# Reshaping a minibinder against the flagellar chaperone FliS

A tryptophan sits among leucines and valines on the helical surface of FliS, a bacterial flagellar secretion chaperone, and it makes a good landmark for the site this 64-residue minibinder covers. All structures and binding outcomes here are computed predictions, not assay results.

Target sequence: MATDTRARQYNHTSVHTADRGKLLLMVYDVAIGSLLDAQKSMNDKDFQQKGQHMDRALRAIAELRKSLDMEKGQEIARSLERLYEFMMHRMTEANFNNQADHLDVVVNILQDLRETWGQVVQQHASESPEQTAVAAPRAGFLA

Starting binder: MEDFFLIALLLFYSEEFFQKFRKLQKKKKNSLTAKMIEFIEKNEDEDPEEIWEEWEKESKKKKK

Here is the predicted structure of the unmutated complex.
């Protein structure tokens, strides 16, 4: 009952901005983790697994690029789009040539972007009492 | 999984998130990300391979 109800509500309800932020960070984590795994596979000469890891990383970054809203994001959305395309080009070349060290800069950029988006999510959660909804009406109960 | 990613991301990028991101990114003007964005924009007429080559040259110069 409870598990099924929670799964249905998650699938059917509108995603709050904080929940959307968590999903964005998860996509960044997939991209970063997959790139690190691809680097390891390149160094181990496991090119079958390297291909799988690179594919997952490229798909994650492509989703980040596709999801940009150019009207709402204005100048920064265009900058991010170009950056994503630039990184994907580097990843494709590194993948084709098995150049694990060429991926370091991409990993570092993704980690920096993930950190910045994490700060955005954290700031939004602090400004949106919905994430701390039990604070005011239940203060006596919690205390 | 791929459908889950697409749906979630299409709902994410709100104006408030972009405004906050932009403000934080300006504070990080010396970050690798900020430097790379600036470099790409200064060289937007070049092919990505050429931009990467120039970036590598600049990085090696700083490491000396």
């Amino acid at each position: 009952m409870a598990t099924d109800t929670r799964a249905r509500q998650y699938n059917h309800t509108s995603v709050h901005t904080a929940d959307r932020g968590k999903l964005l960070l998860m996509v960044y984590d997939v991209a970063i983790g997959s790139l690190l795994d691809a680097q390891k596979s390149m160094n181990d000469k496991d090119f079958q697994q390297k291909g799988q890891h690179m594919d997952r990383a490229l798909r994650a970054i492509a989703e980040l690029r596709k999801s940009l809203d150019m009207e709402k994001g204005q100048e920064i959305a265009r900058s991010l789009e170009r950056l994503y395309e630039f990184m994907m080009h580097r990843m494709t070349e590194a993948n084709f040539n098995n150049q694990a060290d060429h991926l370091d800069v991409v990993v570092n950029i993704l980690q920096d972007l993930r950190e910045t988006w994490g700060q955005v999510v954290q700031q939004h959660a602090s400004e949106s009492p919905e994430q701390t909804a039990v604070a005011a009406p239940r203060a006596g109960f919690l205390a | 999984m791929e459908d889950f990613f697409l749906i979630a991301l299409l709902l994410f990028y709100s104006e408030e998130f972009f405004q906050k991101f932009r403000k934080l990114q300006k504070k990080k003007k010396n970050s690798l990300t900020a430097k790379m964005i600036e470099f790409i924009e200064k060289n937007e007429d070049e092919d990505p391979e050429e931009i990467w080559e120039e970036w590598e040259k600049e990085s090696k110069k700083k490491k000396k």

That tryptophan is the target's W117, and the binder's second helix lies beside it. The first helix reaches toward the target's L24 and V27, the third runs past D112 and L83, and the fourth meets F86 and R90.

Each step mutates the running best and is compared with it. Mutations are always in the binder, and the residues named as contact partners belong to the target.

## Step 1: I51F

I51, in the binder's fourth helix, rests against the target's F86. With phenylalanine there, predicted affinity is essentially unchanged. The new ring finds no steady partner, which suggests that this particular contact is dispensable. The starting design remains the running best.

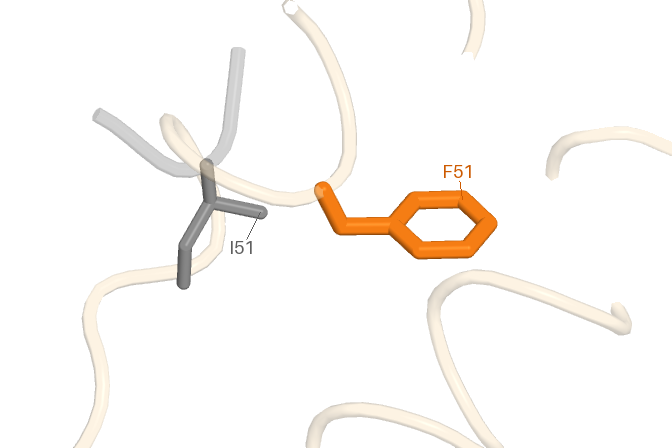
I51F, with the old binder laid onto the new pose and no target residue near enough to draw; close-ups show old side chains in gray, new ones in orange and target residues in blue. The close-ups each come from a single predicted structure, whose polar contacts are dashed; only those that persist from model to model count as bonds in the text.

## Step 2: F21N

F21 projects from the second helix into a pocket lined by the target's I76, L80, L113, T116, W117 and V120. The asparagine variant ranks far lower and is dropped. It cannot be placed on the target with confidence, probably because a small polar amide neither fills this greasy pocket nor finds enough hydrogen bonds inside it.

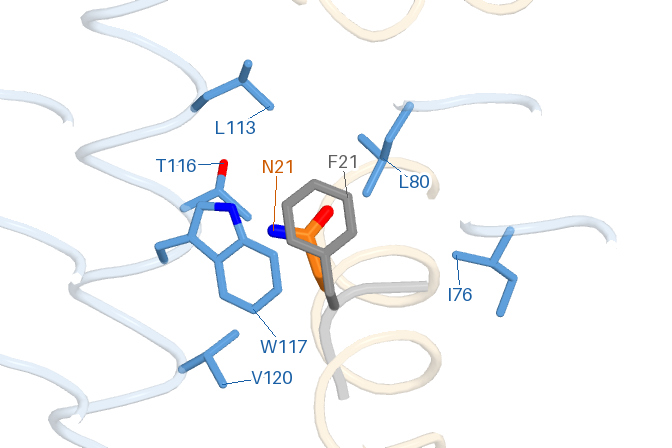
F21N with the target's I76, L80, L113, T116, W117 and V120.

## Step 3: M36F

In the third helix, M36 lies across the target's L83, F86 and I109. Predicted affinity decreases with phenylalanine, so methionine stays. The variant has no reliable pose to inspect, but a flexible chain may follow this surface better than a rigid ring can.

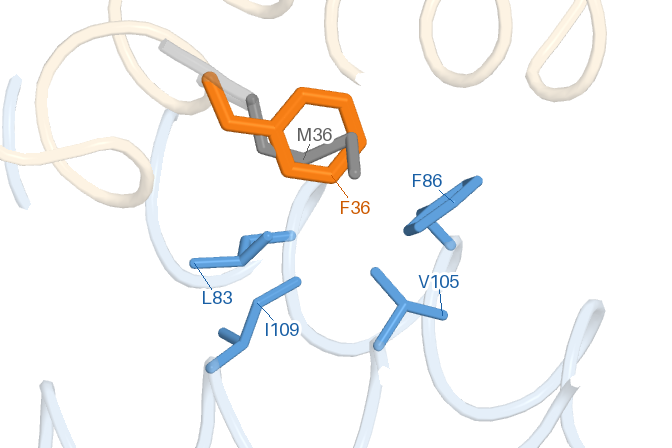
M36F with the target's L83, F86, V105 and I109.

## Step 4: Q25L

Q25, in the second helix, only grazes the target's T116. Leucine ranks higher and joins the running best. It merely brushes I76 and T116, so the contacts explain little. A nonpolar, helix-favoring residue may simply suit the rim of the pocket that holds the binder's F21.

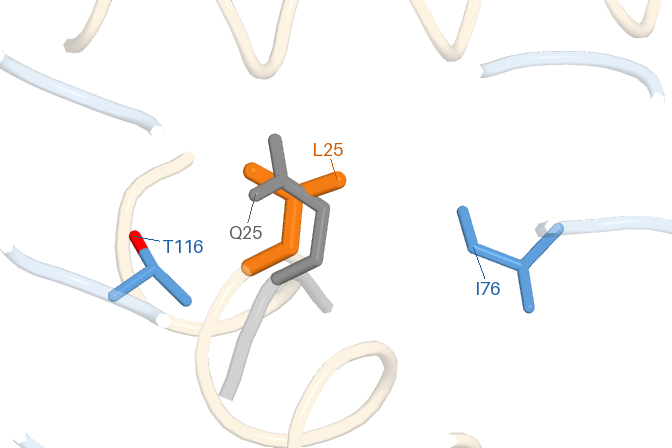
Q25L with the target's I76 and T116.

## Step 5: L9F

L9 in the first helix touches the target's L23, L24 and S67. Swapping it for phenylalanine leaves predicted affinity about level, and the mutation is not kept. The ring retains only S67, so this position's contacts with the two leucines appear to contribute little.

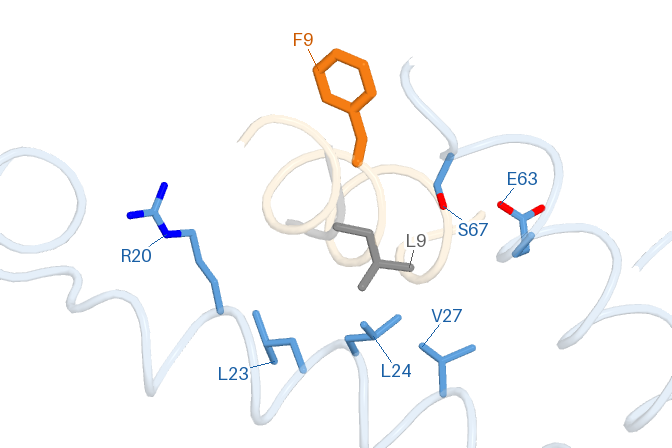
L9F with the target's R20, L23, L24, V27, E63 and S67.

## Step 6: Y13Q

Y13, in the loop after the first helix, hydrogen-bonds to the target's S67 and leans on L68 and W117. The glutamine variant ranks about the same, leaving the running best as it is. Q13 gives up the aromatic packing but bonds to the backbone of S67, so a polar link may be enough here.

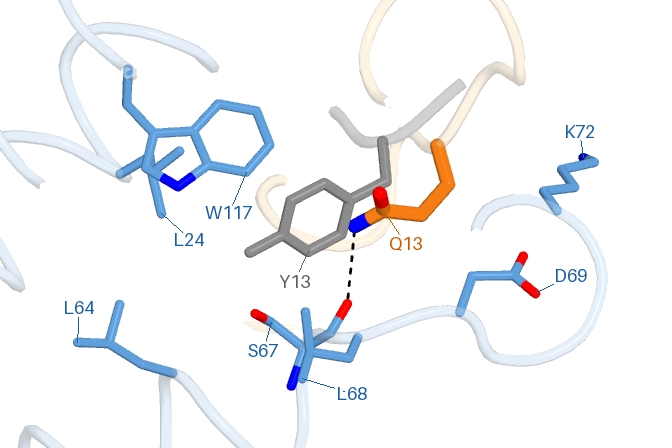
Y13Q with the target's L24, L64, S67, L68, D69 and W117.

## Step 7: F18M, I37R and E41R

F18, in the second helix, covers a patch including the target's L68, I76, A77 and W117. In the third helix, I37 contacts S79, L80 and L83, while E41 sits near the like-charged E75. Predicted affinity is far lower for the triple mutant, which is discarded.

No trustworthy pose emerges. Forcing arginine against the leucines that met I37 is a plausible cause, but the three effects cannot be separated.

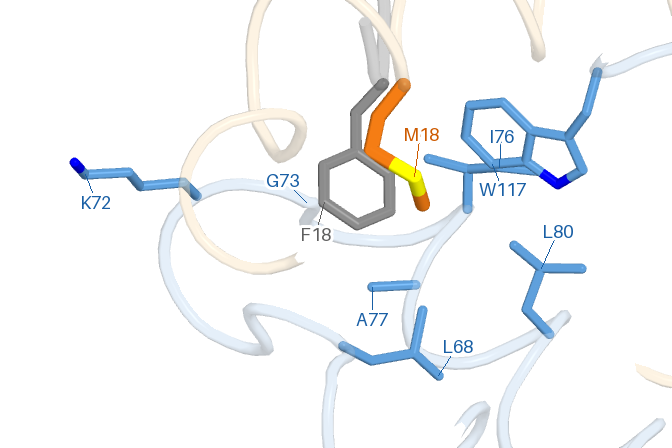
F18M with the target's L68, G73, I76, A77, L80 and W117.

## Step 8: F12I, Y13Q and I51L

The binder's loop residue F12 spreads over the target's R20, G21, L24, W117 and V121, and Y13 meets S67, L68 and W117. I51 now only skims R82. Predicted affinity increases, and all three mutations carry forward.

I12 hardly reaches R20, Q13 hydrogen-bonds to S67, and L51 settles on F86. The binder's E16 also gains a hydrogen bond to the target's H124. Since Y13Q alone was neutral, the gain presumably needs at least one of the other mutations. Shedding two bulky rings may let the loop sit more comfortably.

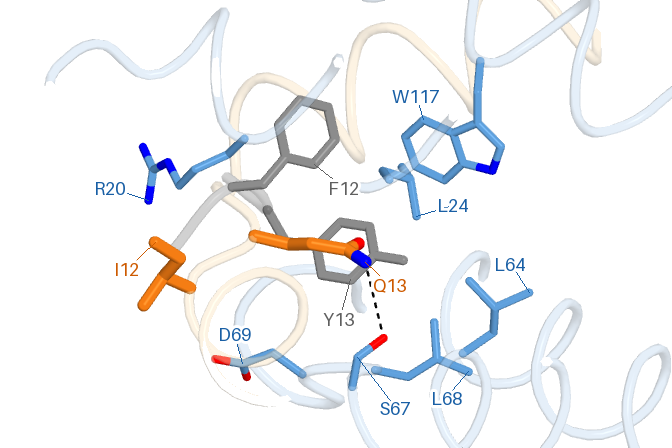
Y13Q and F12I with the target's R20, L24, L64, S67, L68, D69 and W117.

## Step 9: F18L

F18 still contacts the target's L68, K72, G73, I76, A77 and W117. With leucine, predicted affinity is higher, and this becomes the running best.

L18 keeps just I76, A77 and W117, while the binder's first helix gains contacts: F4 with A60, I7 with V27, and A8 with K66. The smaller side chain may preserve the useful hydrophobic packing while allowing the binder to seat better elsewhere.

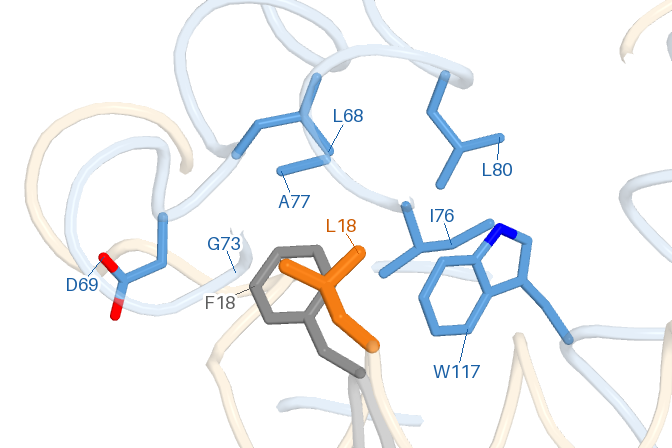
F18L with the target's L68, D69, G73, I76, A77, L80 and W117.

## Step 10: Q19K

Q19, in the second helix, makes only glancing contact with the target's G73 and I76. Lysine makes no real difference to the ranking and is not adopted. It has no lasting partner, as one would expect at a largely exposed position.

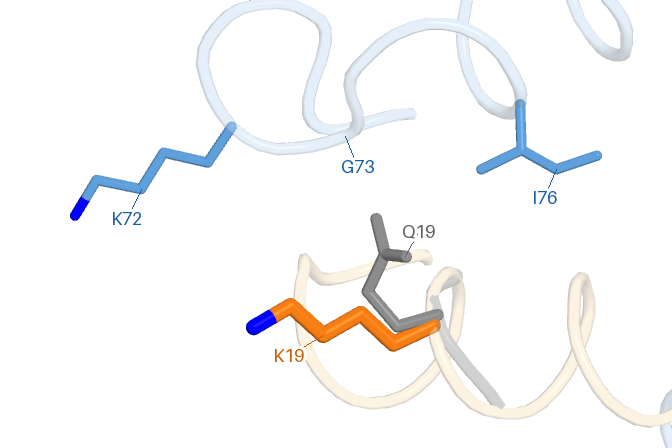
Q19K with the target's K72, G73 and I76.

## Step 11: N30G and T33A

N30 lies in the loop before the third helix, without steady target contact. T33, early in that helix, touches the target's L113 and hydrogen-bonds to D112 through both backbone and side chain. The pair ranks lower and is set aside.

G30 also makes no steady contact. A33 keeps the backbone bond and L113, but has no hydroxyl to offer D112. That loss could explain the decline, though so could a loop loosened by glycine.

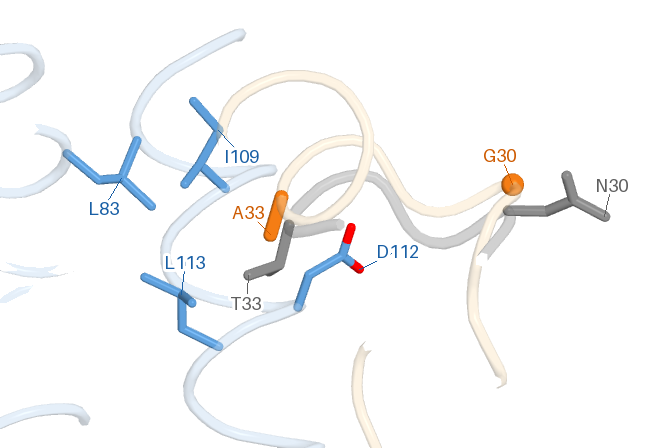
T33A and N30G with the target's L83, I109, D112 and L113.

## Step 12: I12L and F21R

The loop residue I12 now rests on the target's R20 and L24, and F21 occupies its pocket beside W117. Predicted affinity decreases sharply, and neither mutation is kept. The binding geometry becomes uncertain, as it did with F21N. Burying arginine's charge in a nonpolar pocket is the likelier problem, although I12L is not tested alone.

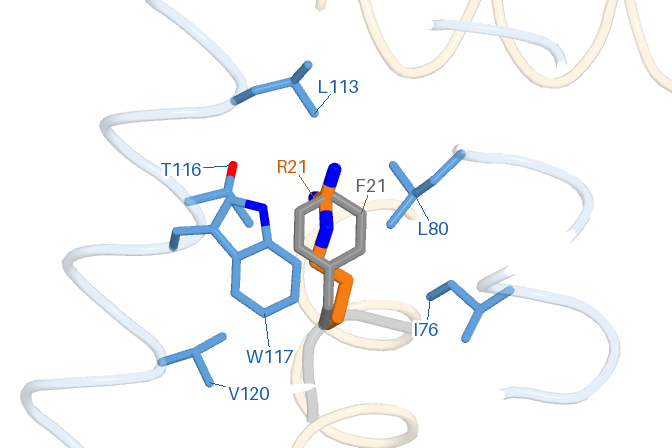
F21R with the target's I76, L80, L113, T116, W117 and V120.

## Step 13: F17L

F17, in the second helix, meets the target's T17, G21, W117, V120 and H124. Predicted affinity holds roughly steady with leucine, so the running best keeps phenylalanine. L17 contacts T17, R20 and W117, suggesting that this spot accepts hydrophobic side chains of more than one shape.

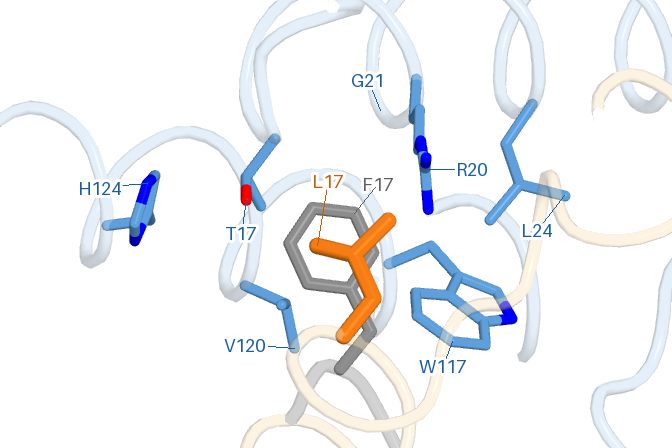
F17L with the target's T17, R20, G21, L24, W117, V120 and H124.

## Step 14: I7Y and L51W

I7 in the first helix nestles against the target's L23 and V27, while L51 in the fourth touches F86. This double mutant ranks far lower and goes no further.

W51 still reaches F86, but Y7 has no steady partner, and the binder's F4 and A8 lose contacts too. Tyrosine may be too large and dislodge the first helix, though the tryptophan could share the blame.

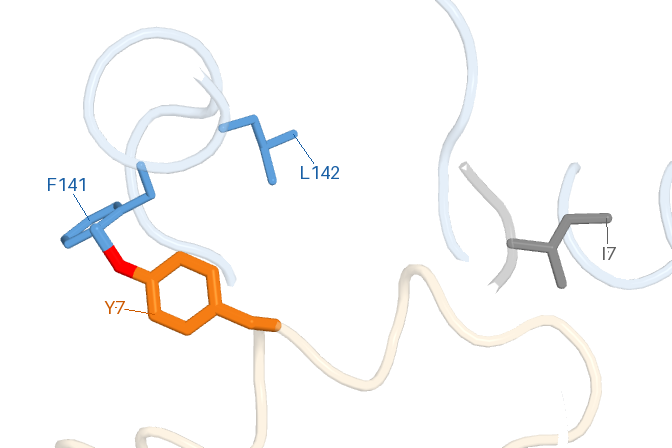
I7Y, with the old binder laid onto the new pose, and the target's F141 and L142.

## Step 15: F4W and E49H

F4, in the first helix, sits on the target's V30, A60 and E63, and E49, in the fourth, touches H89. Predicted affinity is higher, and both mutations enter the running best.

W4 keeps the old contacts and extends to R56 and R59, whose long side chains can pack against an indole. H49 hydrogen-bonds to E93, replacing an acid that lay close to this like charge in the starting design. Either mutation, or both, could account for the gain.

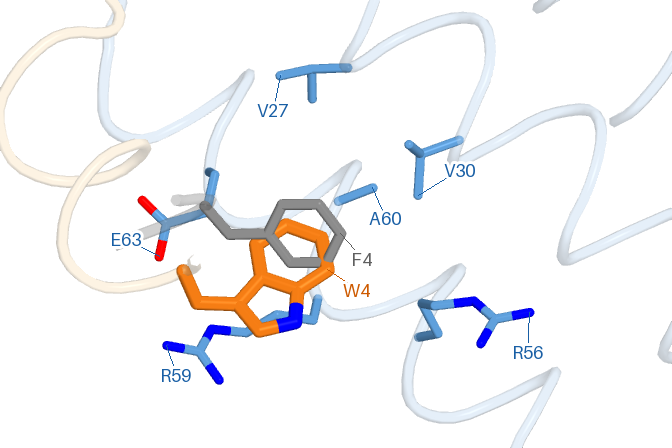
F4W with the target's V27, V30, R56, R59, A60 and E63.

## Step 16: A8K

A8, in the first helix, lightly touches the target's E63. Lysine ranks lower, so alanine stays. K8 forms no steady salt bridge with that glutamate, and the binder's I7 loses E63 while its L11 loses L23 and L24. The longer, charged chain seems to disturb how this helix sits.

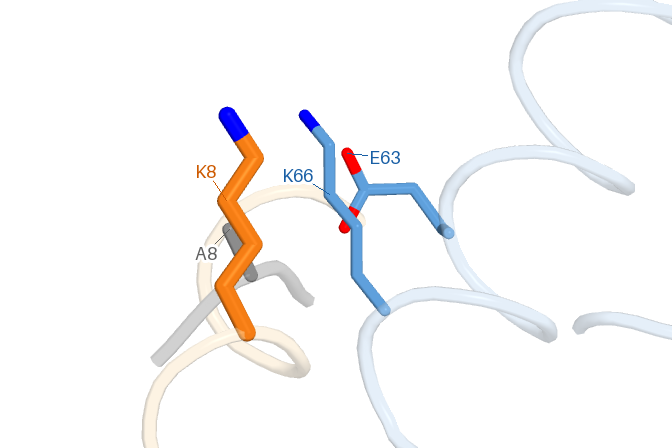
A8K with the target's E63 and K66.

## Step 17: W52N

W52, in the fourth helix, lies against the target's F86, R90 and V105 and hydrogen-bonds to the backbone of F86. Predicted affinity decreases with asparagine, and the mutation is dropped.

N52 preserves the backbone bond, adds one to R90 and touches H89, but no longer reaches V105. The extra polar contact apparently cannot replace the indole's broad nonpolar surface.

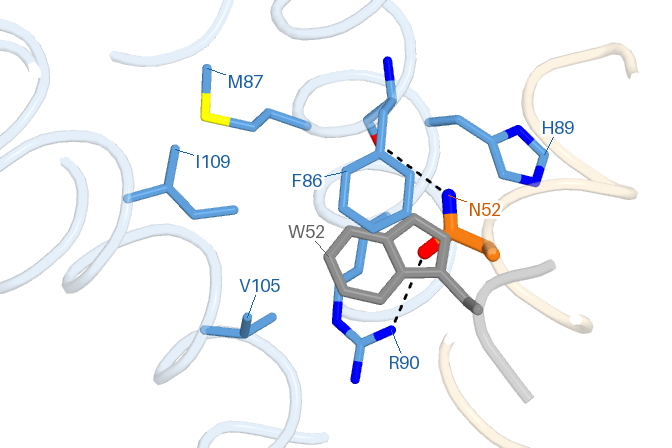
W52N with the target's F86, M87, H89, R90, V105 and I109.

## Step 18: F21L and W52N

F21 fills the target's pocket between I76, L113 and W117, and W52 spans F86, R90 and V105. With both replaced, the design ranks far lower, and the running best stands.

L21 retains L80, T116, W117 and V120 but loses I76 and L113. N52 touches F86 and bonds to R90. The drop exceeds that of W52N alone, which suggests that leucine, though hydrophobic, underfills the pocket.

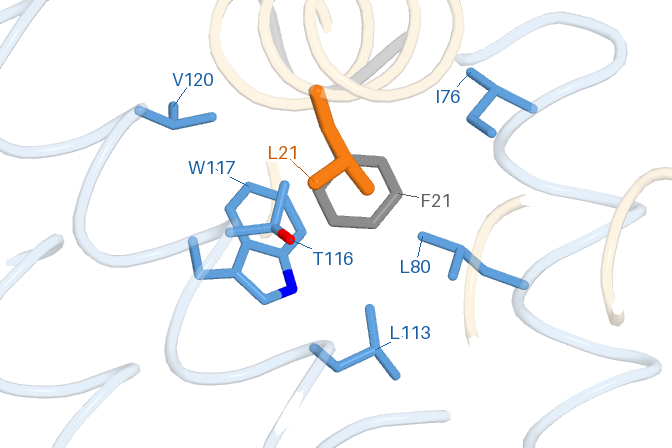
F21L with the target's I76, L80, L113, T116, W117 and V120.

## The final design

The best design overall comes from step 15 and carries F4W, F12I, Y13Q, F18L, Q25L, E49H and I51L. Its predicted affinity is far higher than that of the start, and its interface is modelled with confidence.

Final binder: MEDWFLIALLLIQSEEFLQKFRKLLKKKKNSLTAKMIEFIEKNEDEDPHELWEEWEKESKKKKK

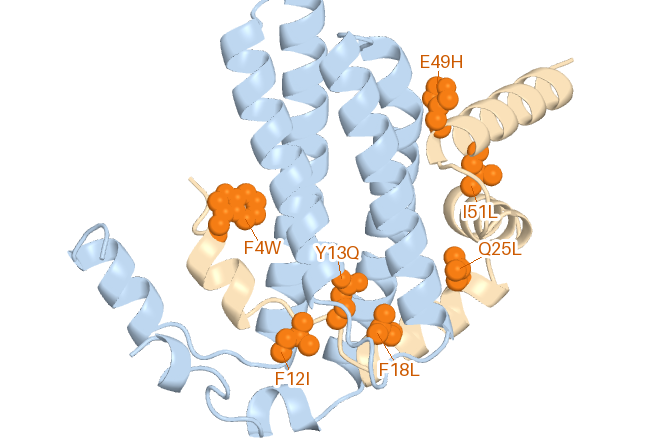
The whole final complex, with the target in pale blue, the binder in pale orange and side chains that differ from the start as orange spheres.

## What FliS wants from a binder

Above all, the predictions favor phenylalanine at binder position 21, filling the target's pocket formed by I76, L80, L113, T116, W117 and V120. Every variant with a polar, charged or smaller residue there ranks far lower. They also favor tryptophan at 52, against the target's F86, R90 and V105, and flexible methionine at 36, over L83 and F86.

Around these anchors, fit appears to matter more than bulk. Leucine is preferred at binder positions 18 and 25, position 17 takes leucine or phenylalanine, and alanine does better than lysine at 8. Isoleucine at 7 and 37 meets nonpolar target surface, and threonine at 33 bonds to the target's D112, though these are only tested alongside other mutations.

The same caution applies to the favored combinations: isoleucine at 12 and glutamine at 13 with leucine at 51, and tryptophan at 4 with histidine at 49, facing the target's R56/R59 patch and E93 respectively. On the whole, the predictions argue against burying charge in hydrophobic patches, shrinking the two aromatic anchors, or adding long or bulky side chains at binder positions 7, 8 and 36.